User: The target is a putative Zn peptidase from Actinomycetota: MDASVTSTYEDPRAHAVRERYLDIFGGPELPVPVEAIAEDMLGLRIEESWELGDCSGVLLPSRRRILLNAAERAHGDVPIRRHRFTVAHEVGHWVCHCLEGRAAVQPAALCRKVDLRLDADRALEREANIFASELLMPEAAVRAVWGELVAQSHEVDPAAVCAERLDVSPVAMGWRLFNLGLVEERPV

The starting design is a nanobody: QVQLVESGGGLVQPGGSLRLSCVASGFTDSLATMNWFRQAPGKEREFVAGVFFFGDYTYYADSVKGRFTVSRDDAKNTVYLQMNSLKPEDTGVYYCKRSDFPTGDDLWGQGTQVTVSS

Folding the sequences together gives this model.
């Protein structure tokens, strides 16, 4: 196993955010309540906007808002899991790229279809994506649920059940399990 | 509306090289893994190589390691497969597959034929 793969999924700030939420609010532990973390703990109001064009979501740090693309949702094809990932991603920007009292990044809009012509923008988006994956699929929670399913069940596809328990895609859970060393095959 | 289109296939001699392209259109973001598969006549599709949606982690089947290289150009919504030191066993139809990370939705391209023969 290439050691660099396991390091791309480590972000202690995602762990700290979730632990703080659990300490203050008591739960639920899973699925990770990403909307409640954003709104109830971090003070980030989630709203829909028709003005986002091709962006799935935008963080407005000075206004403490996460905007979600209303056109995406109105189409009727956007799964709840994409919504949860978008919120987790914008929380990542808030936690990782904003400083107390002032945003460290002042983009007009942070769009998931980002202008990758600037290396700093690409690095910020990568960091937010790692954060989102770590927040939605905490290592300890994945190990606990996986261990329970493998040890106590005759499940035909324990990875699929684990994905359902954490409310993430099978692809996302498959990569998480691979990166944690719990399965030998990539979810290709 | 959305689609993947492969190109760059053809006939090449053993030891030769080809570069395949997979152009994605109609997508609003790049939160997807992009994988190359191939299928020889009468066989199942098999994984060849891929790139994670962060763009800096690539992975390969053992049979192609050191010979094939995957890359992506997000500005062009394109993934490339550089195939060097081609062997007759590399012959097949090559498909790109987009797996959306947040949703798990898969999309396949139409395929491009690669034939390695003298």
């Amino acid at each position: 196993m290439d050691a660099s793969v396991t390091s791309t999924y480590e972000d202690p700030r995602a762990h700290a955010v979730r632990e703080r939420y659990l300490d203050i609010f008591g739960g639920p532990e899973l699925p990770v309540p990403v909307e409640a973390i954003a709104e109830d703990m971090l003070g980030l109001r989630i709203e829909e906007s028709w003005e986002l064009g091709d962006c799935s979501g935008v963080l407005l740090p000075s206004r403490r808002r996460i905007l979600l693309n209303a056109a995406e949702r109105a189409h009727g094809d956007v799964p709840i899991r994409r919504h949860r990932f978008t919120v987790a991603h914008e929380v990542g920007h808030w936690v990782c790229h904003c400083l107390e009292g002032r945003a460290a990044v002042q983009p007009a809009a942070l769009c998931r279809k980002v202008d990758l012509r600037l290396d700093a923008d690409r690095a910020l988006e990568r960091e937010a994506n790692i954060f989102a994956s770590e927040l939605l699929m905490p290592e300890a929670a994945v190990r606990a649920v996986w261990g329970e399913l493998v040890a106590q069940s005759h499940e035909v596809d324990p990875a699929a059940v684990c994905a359902e328990r954490l409310d993430v895609s099978p692809v996302a859970m498959g990569w998480r399990l691979f990166n944690l060393g719990l399965v030998e095959e990539r979810p290709v | 509306q959305v689609q993947l289109v492969e190109s760059g296939g053809g006939l090449v001699q053993p030891g030769g090289s080809l570069r395949l392209s997979c152009v994605a259109s109609g997508f609003t973001d790049s939160l997807a893994t992009m994988n190359w598969f191939r299928q020889a006549p009468g066989k199942e599709r098999e994984f060849v190589a891929g790139v994670f949606f962060f763009g800096d982690y690539t992975y390969y089947a053992d049979s192609v390691k050191g010979r094939f290289t995957v890359s992506r150009d997000d500005a062009k919504n394109t993934v490339y497969l550089q195939m060097n030191s081609l062997k007759p066993e590399d012959t097949g139809v090559y498909y790109c597959k987009r797996s959306d990370f947040p949703t798990g939705d898969d999309l396949w391209g139409q395929g491009t034929q690669v034939t390695v023969s003298s």

How does it sit on the target?

Advisor: All structures and binding effects here are computed, not measured. Numbering runs sequentially along each chain.

The nanobody's CDR2 lays aromatic side chains against target Tyr9 and Trp175, while its Asp56 pairs with target Arg126. CDR1 and CDR3 gather around target Arg82 and Phe85, and framework residues meet target Val188.

User: Binder Phe53 touches target Asn129, and binder Phe54 touches target Arg126, Asn129 and Ile130. Does F53A+F54L undermine what the design already does well?

Advisor: No, it is predicted to build on it, and this mutant becomes the parent. Ala53 makes no lasting contact, while Leu54 rests against target Tyr9 and Asn129. Two adjacent rings may have crowded this surface, though the pair alone cannot show which substitution helps.

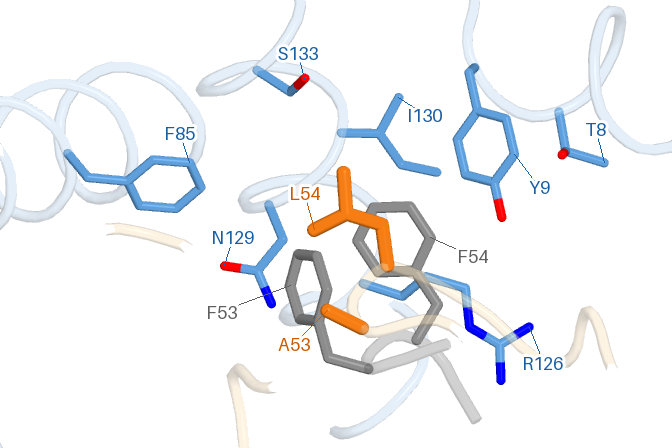
F53A+F54L near target Tyr9, Arg126, Asn129 and Ile130, with old side chains gray, new ones orange and target residues blue. The close-ups each come from a single predicted structure, whose polar contacts are dashed; the text goes by what most predictions agree on, which may be fewer bonds.

User: Binder Phe52 lies against target Tyr9 and Trp175, and binder Ser99 grazes target Val171. Would F52Y+S99V be worth keeping?

Advisor: No, predicted binding declines sharply. The nanobody sits differently, with Tyr52 against target Arg13 and Glu100 and hydrogen-bonded to the backbone of target Val95. Binder Val99 meets target Leu99. The added hydroxyl or the branched valine may fit the original site poorly.

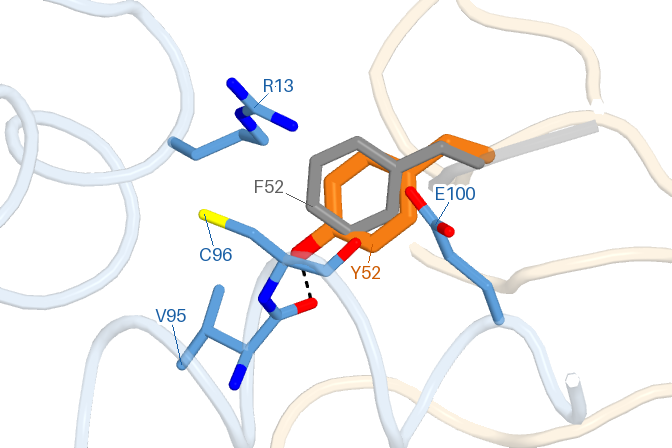
F52Y near target Arg13, Val95 and Glu100, with the parent overlaid on the mutant's pose.

User: Binder Thr28, in CDR1, hydrogen-bonds to target Ser56. Would T28R be a step backward?

Advisor: No, it is a predicted step forward and is carried into the parent. Arg28 lies against target Asp54 and Glu72, although binder Phe101 loses touch with target Trp175. A long, positive side chain probably suits this acidic patch, even without a defined salt bridge.

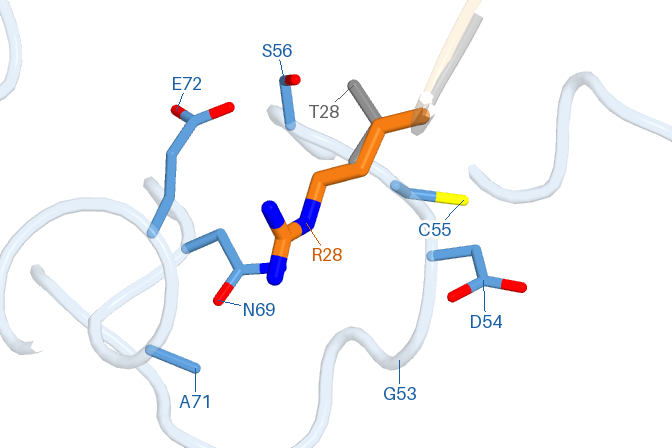
T28R near target Asp54, Ser56 and Glu72.

User: Binder Leu54 touches target Tyr9 and Asn129. Does the reversal L54F do anything to binding?

Advisor: Not really, it is computed to be about neutral, and the parent keeps leucine. Phe54 meets target Asn129 and Ile130. Binder Phe101 regains target Trp175, while binder Tyr57 loses target Phe178. Either hydrophobic residue seems acceptable, which suggests that the earlier gain owed more to F53A.

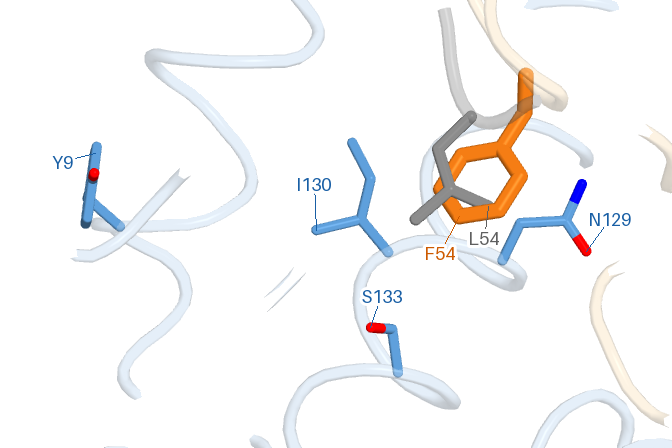
L54F near target Tyr9, Asn129 and Ile130.

User: Binder Arg28 meets target Asp54 and Glu72, and binder Asp100 forms a salt bridge with target Arg82. Does R28T+D100N undermine the parent?

Advisor: Yes, severely, in the prediction, and no reliable pose emerges. An earlier parent docked with Thr28, so suspicion falls on D100N. Asparagine has roughly the shape of aspartate but lacks the charge that attracts arginine.

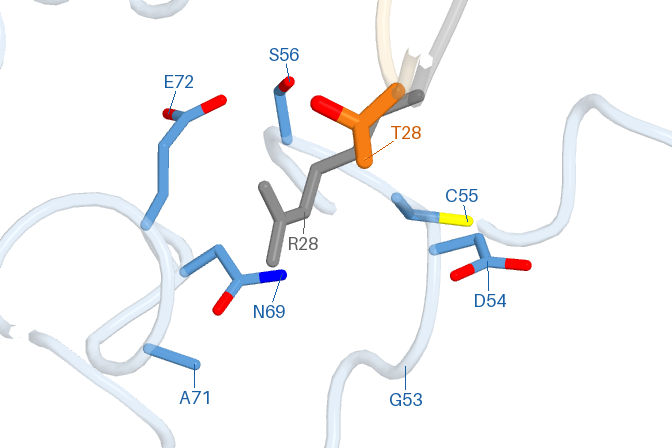
R28T overlaid on the parent's pose, near target Asp54, Ser56 and Glu72.

User: If F52L replaced the binder ring that touches target Tyr9 and Trp175, would it be worth keeping?

Advisor: No, expected binding falls steeply, and the nanobody cannot be placed with confidence. Leucine is still hydrophobic, so these two target aromatics probably need the reach and flat face of phenylalanine.

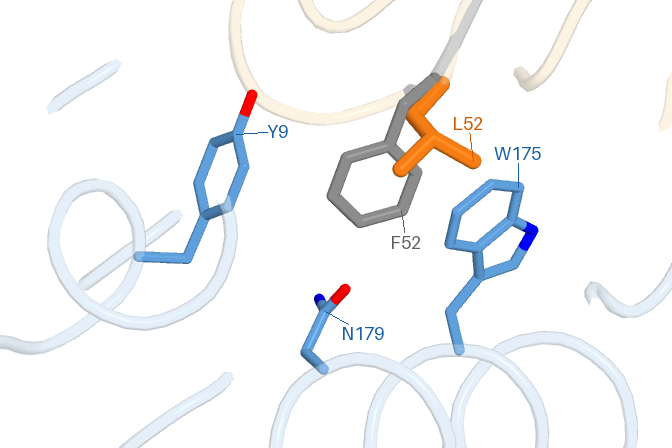
F52L overlaid on the parent's pose, near target Tyr9 and Trp175.

User: Binder Gly55 only brushes target Tyr9 and Arg126. Would G55D be a step backward?

Advisor: Yes, modelled binding worsens. Asp55 hydrogen-bonds to target Ser7 and, through its backbone, to target Arg126. Binder Leu54 and Lys97 gain contacts too, but binder Tyr57 loses target Arg186, and binder Tyr59 loses target Val188. Glycine may allow a CDR2 shape that matters more than the added bonds.

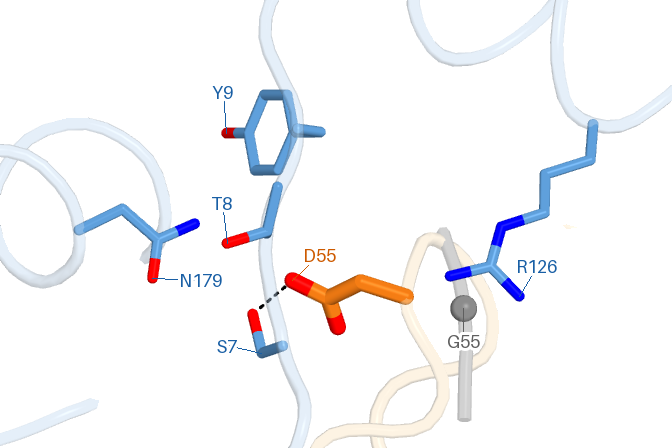
G55D near target Ser7, Tyr9 and Arg126.

User: Binder Tyr57 touches target Val5, Trp175 and Phe178 and hydrogen-bonds to target Arg186. Does F52T+Y57R, which also removes the ring beside target Tyr9 and Trp175, affect binding?

Advisor: Yes, it greatly weakens predicted binding. The nanobody adopts another pose, where Thr52 touches target Asp40 and Arg57 forms a salt bridge with it. Losing both rings probably removes the hold on the aromatic patch.

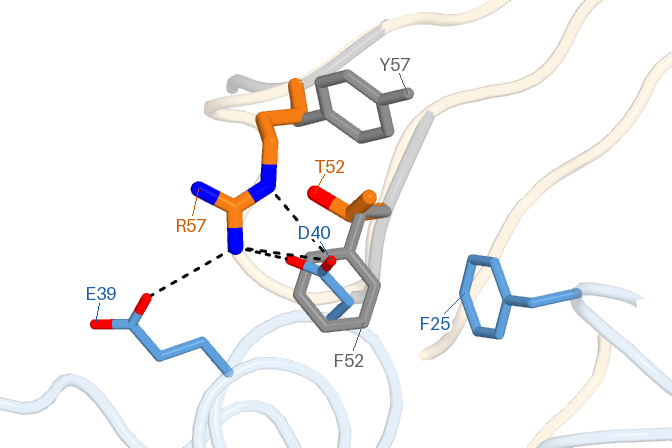
F52T+Y57R near target Phe25, Glu39 and Asp40, with the parent overlaid on the mutant's pose.

User: Binder Asp100 pairs with target Arg82. Does D100Y undermine what the parent does well?

Advisor: Yes, computed binding is far poorer. Tyr100 only skims target Arg82 and Val171. Binder Asp29 also loses its bridge to that arginine, and binder Arg28 and Tyr57 lose target Glu72 and Phe178, respectively. Binder Phe101 regains target Trp175, but that does not compensate. The aspartate probably helps position the neighboring loops.

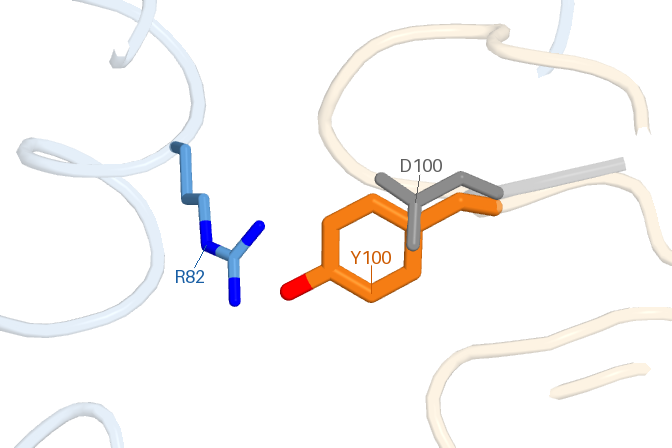
D100Y beside target Arg82.

User: Binder Asp29 pairs with target Arg82, and binder Tyr57 spans target Val5, Trp175, Phe178 and Arg186. Would D29E+Y57I be worth adopting?

Advisor: No, predicted binding drops a long way. Glu29 finds no stable partner, Ile57 retains only target Val5, and binder Tyr59 loses target Val188. Glutamate may be too long for the bridge, and isoleucine lacks tyrosine's ring and hydroxyl, so either could be responsible.

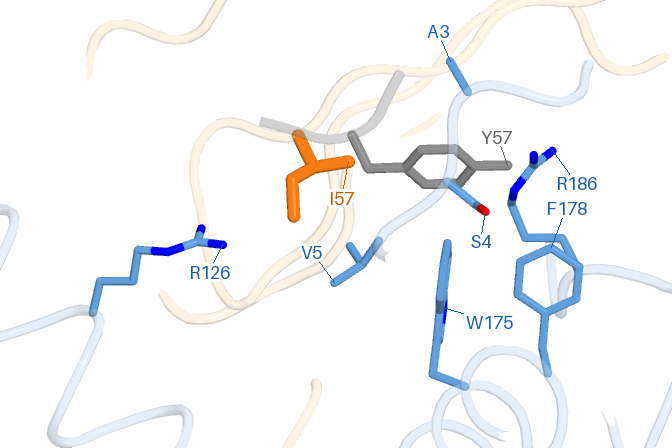
Y57I near target Val5, Trp175, Phe178 and Arg186.

User: Binder Asn35 touches target Val188, and binder Asp56 forms a salt bridge with target Arg126. Would N35T+D56Y set the binder back?

Advisor: Yes, modelled binding is much worse, with no dependable pose. Losing the charge pair is a plausible cause, but the branched threonine could contribute.

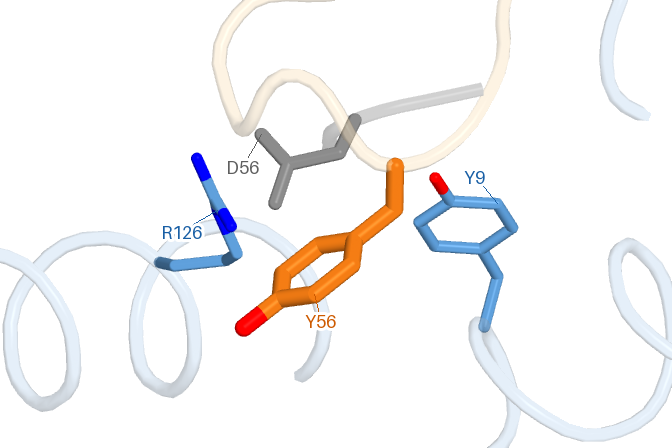
D56Y overlaid on the parent's pose, near target Tyr9 and Arg126.

User: Binder Pro102 rests on target Arg82 and Phe85, and binder Asn35 on target Val188. Does N35I+P102Y change binding at all?

Advisor: Yes, it is expected to weaken it greatly, and the placement becomes uncertain. Proline may hold CDR3 in a shape that bulky tyrosine cannot maintain, though its effect cannot be separated from that of N35I.

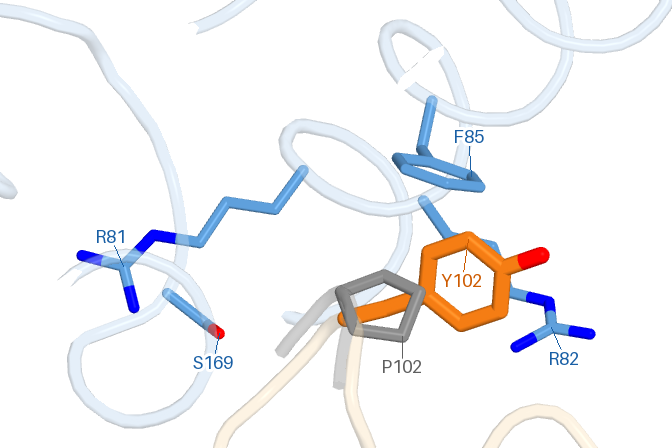
P102Y near target Arg81, Arg82 and Phe85.

User: Binder Lys97 makes only glancing contact with target Val188. Does K97A undermine the parent?

Advisor: Yes, predicted binding suffers badly, and no convincing pose remains. So slight a contact does not explain this. The lysine may support CDR3 from its base.

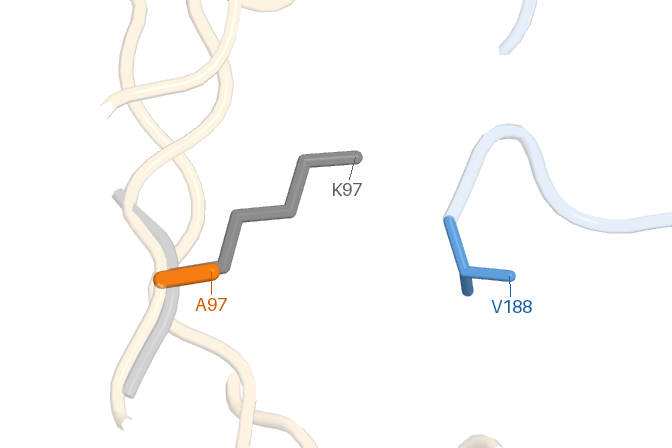
K97A overlaid on the parent's pose, near target Val188.

User: Binder Asp56 pairs with target Arg126, and binder Ser99 just reaches target Val171. Would D56S+S99R be worth keeping?

Advisor: No, computed binding declines heavily, leaving the pose unresolved. Serine cannot replace the negative charge, and arginine may be too large for position 99. Either or both could matter.

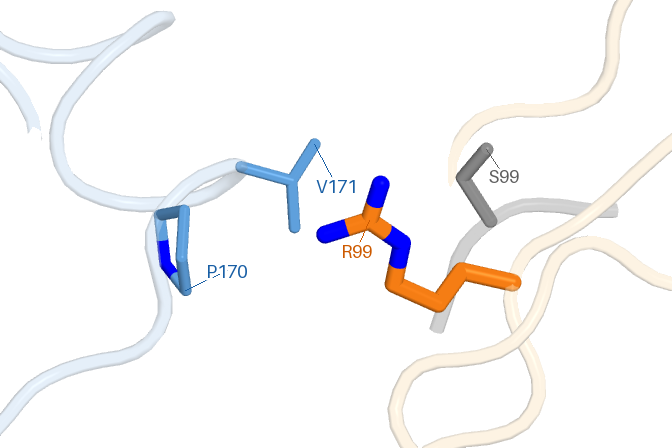
S99R overlaid on the parent's pose, near target Pro170 and Val171.

User: Binder Tyr59 lies against target Trp175, Arg186 and Val188. Would Y59F be a step backward?

Advisor: Yes, a large one in the prediction, with no trustworthy pose. Only the hydroxyl is removed, and the parent shows no hydrogen bond from it to the target, so the contacts leave this unexplained.

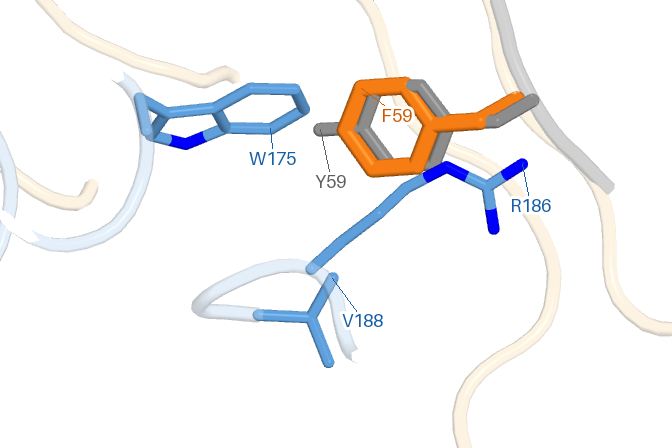
Y59F overlaid on the parent's pose, near target Trp175, Arg186 and Val188.

User: Binder Phe101 touches target Phe85 and Ala172, and its backbone hydrogen-bonds to target Ser169. Does F101M do anything to binding?

Advisor: Yes, it weakens modelled binding. Met101 keeps the backbone bond and the contact with target Ala172, but trades target Phe85 for Trp175. A flexible chain probably fills this space less well than a rigid ring.

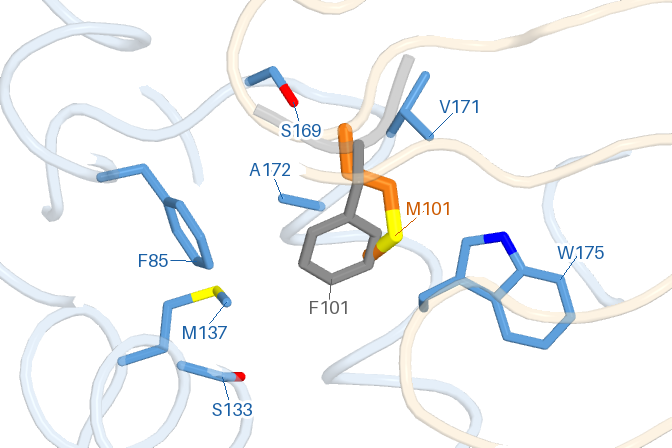
F101M near target Phe85, Ser169, Ala172 and Trp175.

User: Binder Asp29 bridges to target Arg82, and binder Leu54 meets target Tyr9 and Asn129. Does D29Y+L54A undermine the parent's fit?

Advisor: Yes, predicted binding is far weaker, and no clear placement emerges. The mutant gives up both a charge and hydrophobic bulk, and either loss could account for that.

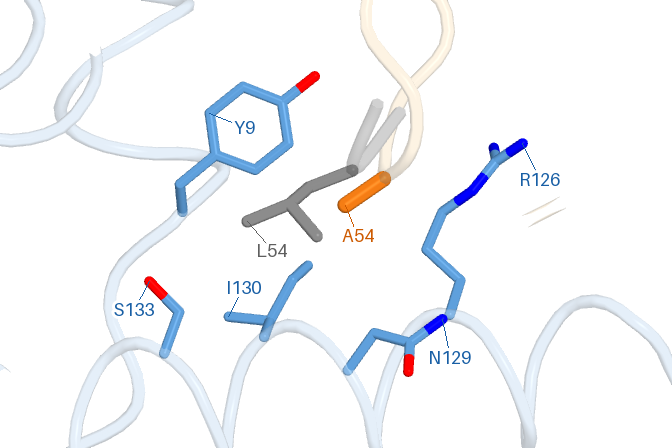
L54A overlaid on the parent's pose, near target Tyr9, Asn129 and Ile130.

User: Which design comes out best overall?

Advisor: The one carrying T28R+F53A+F54L: QVQLVESGGGLVQPGGSLRLSCVASGFRDSLATMNWFRQAPGKEREFVAGVFALGDYTYYADSVKGRFTVSRDDAKNTVYLQMNSLKPEDTGVYYCKRSDFPTGDDLWGQGTQVTVSS

It is predicted to bind far better than the starting design, and its interface is modelled with confidence.

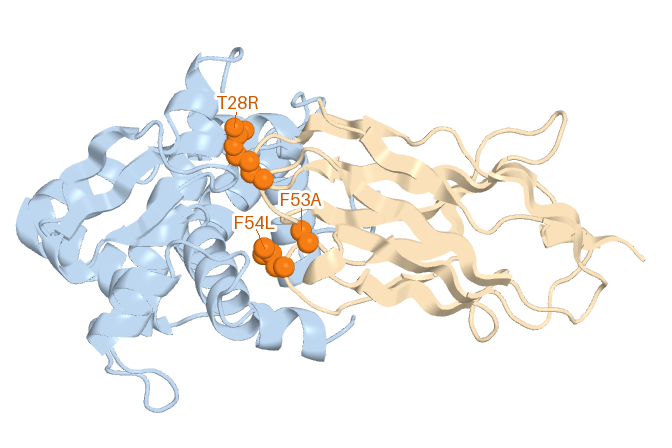
The whole final complex, with the target pale blue, the binder pale orange and the side chains changed by T28R+F53A+F54L as orange spheres.

User: What does this target want from a binder?

Advisor: The predictions favor an aromatic center flanked by matched charges. Binder Phe52, Tyr57 and Tyr59 surround target Trp175, while binder Phe101 and Pro102 cover target Phe85. Aspartates at binder positions 29 and 100 hold target Arg82, another at 56 pairs with target Arg126, and binder Arg28 faces target Asp54 and Glu72. The case for binder positions 29, 56, 57 and 102 is less direct, since they change only alongside other residues.

In the binder's CDR2, the predictions favor a small residue at 53, leucine or phenylalanine at 54, and glycine at 55. They argue against removing the central rings or neutralizing the aspartates. They also warn against assuming that a mild substitution or a lightly contacting residue is safe ground, since Y59F and K97A each carry a large predicted cost.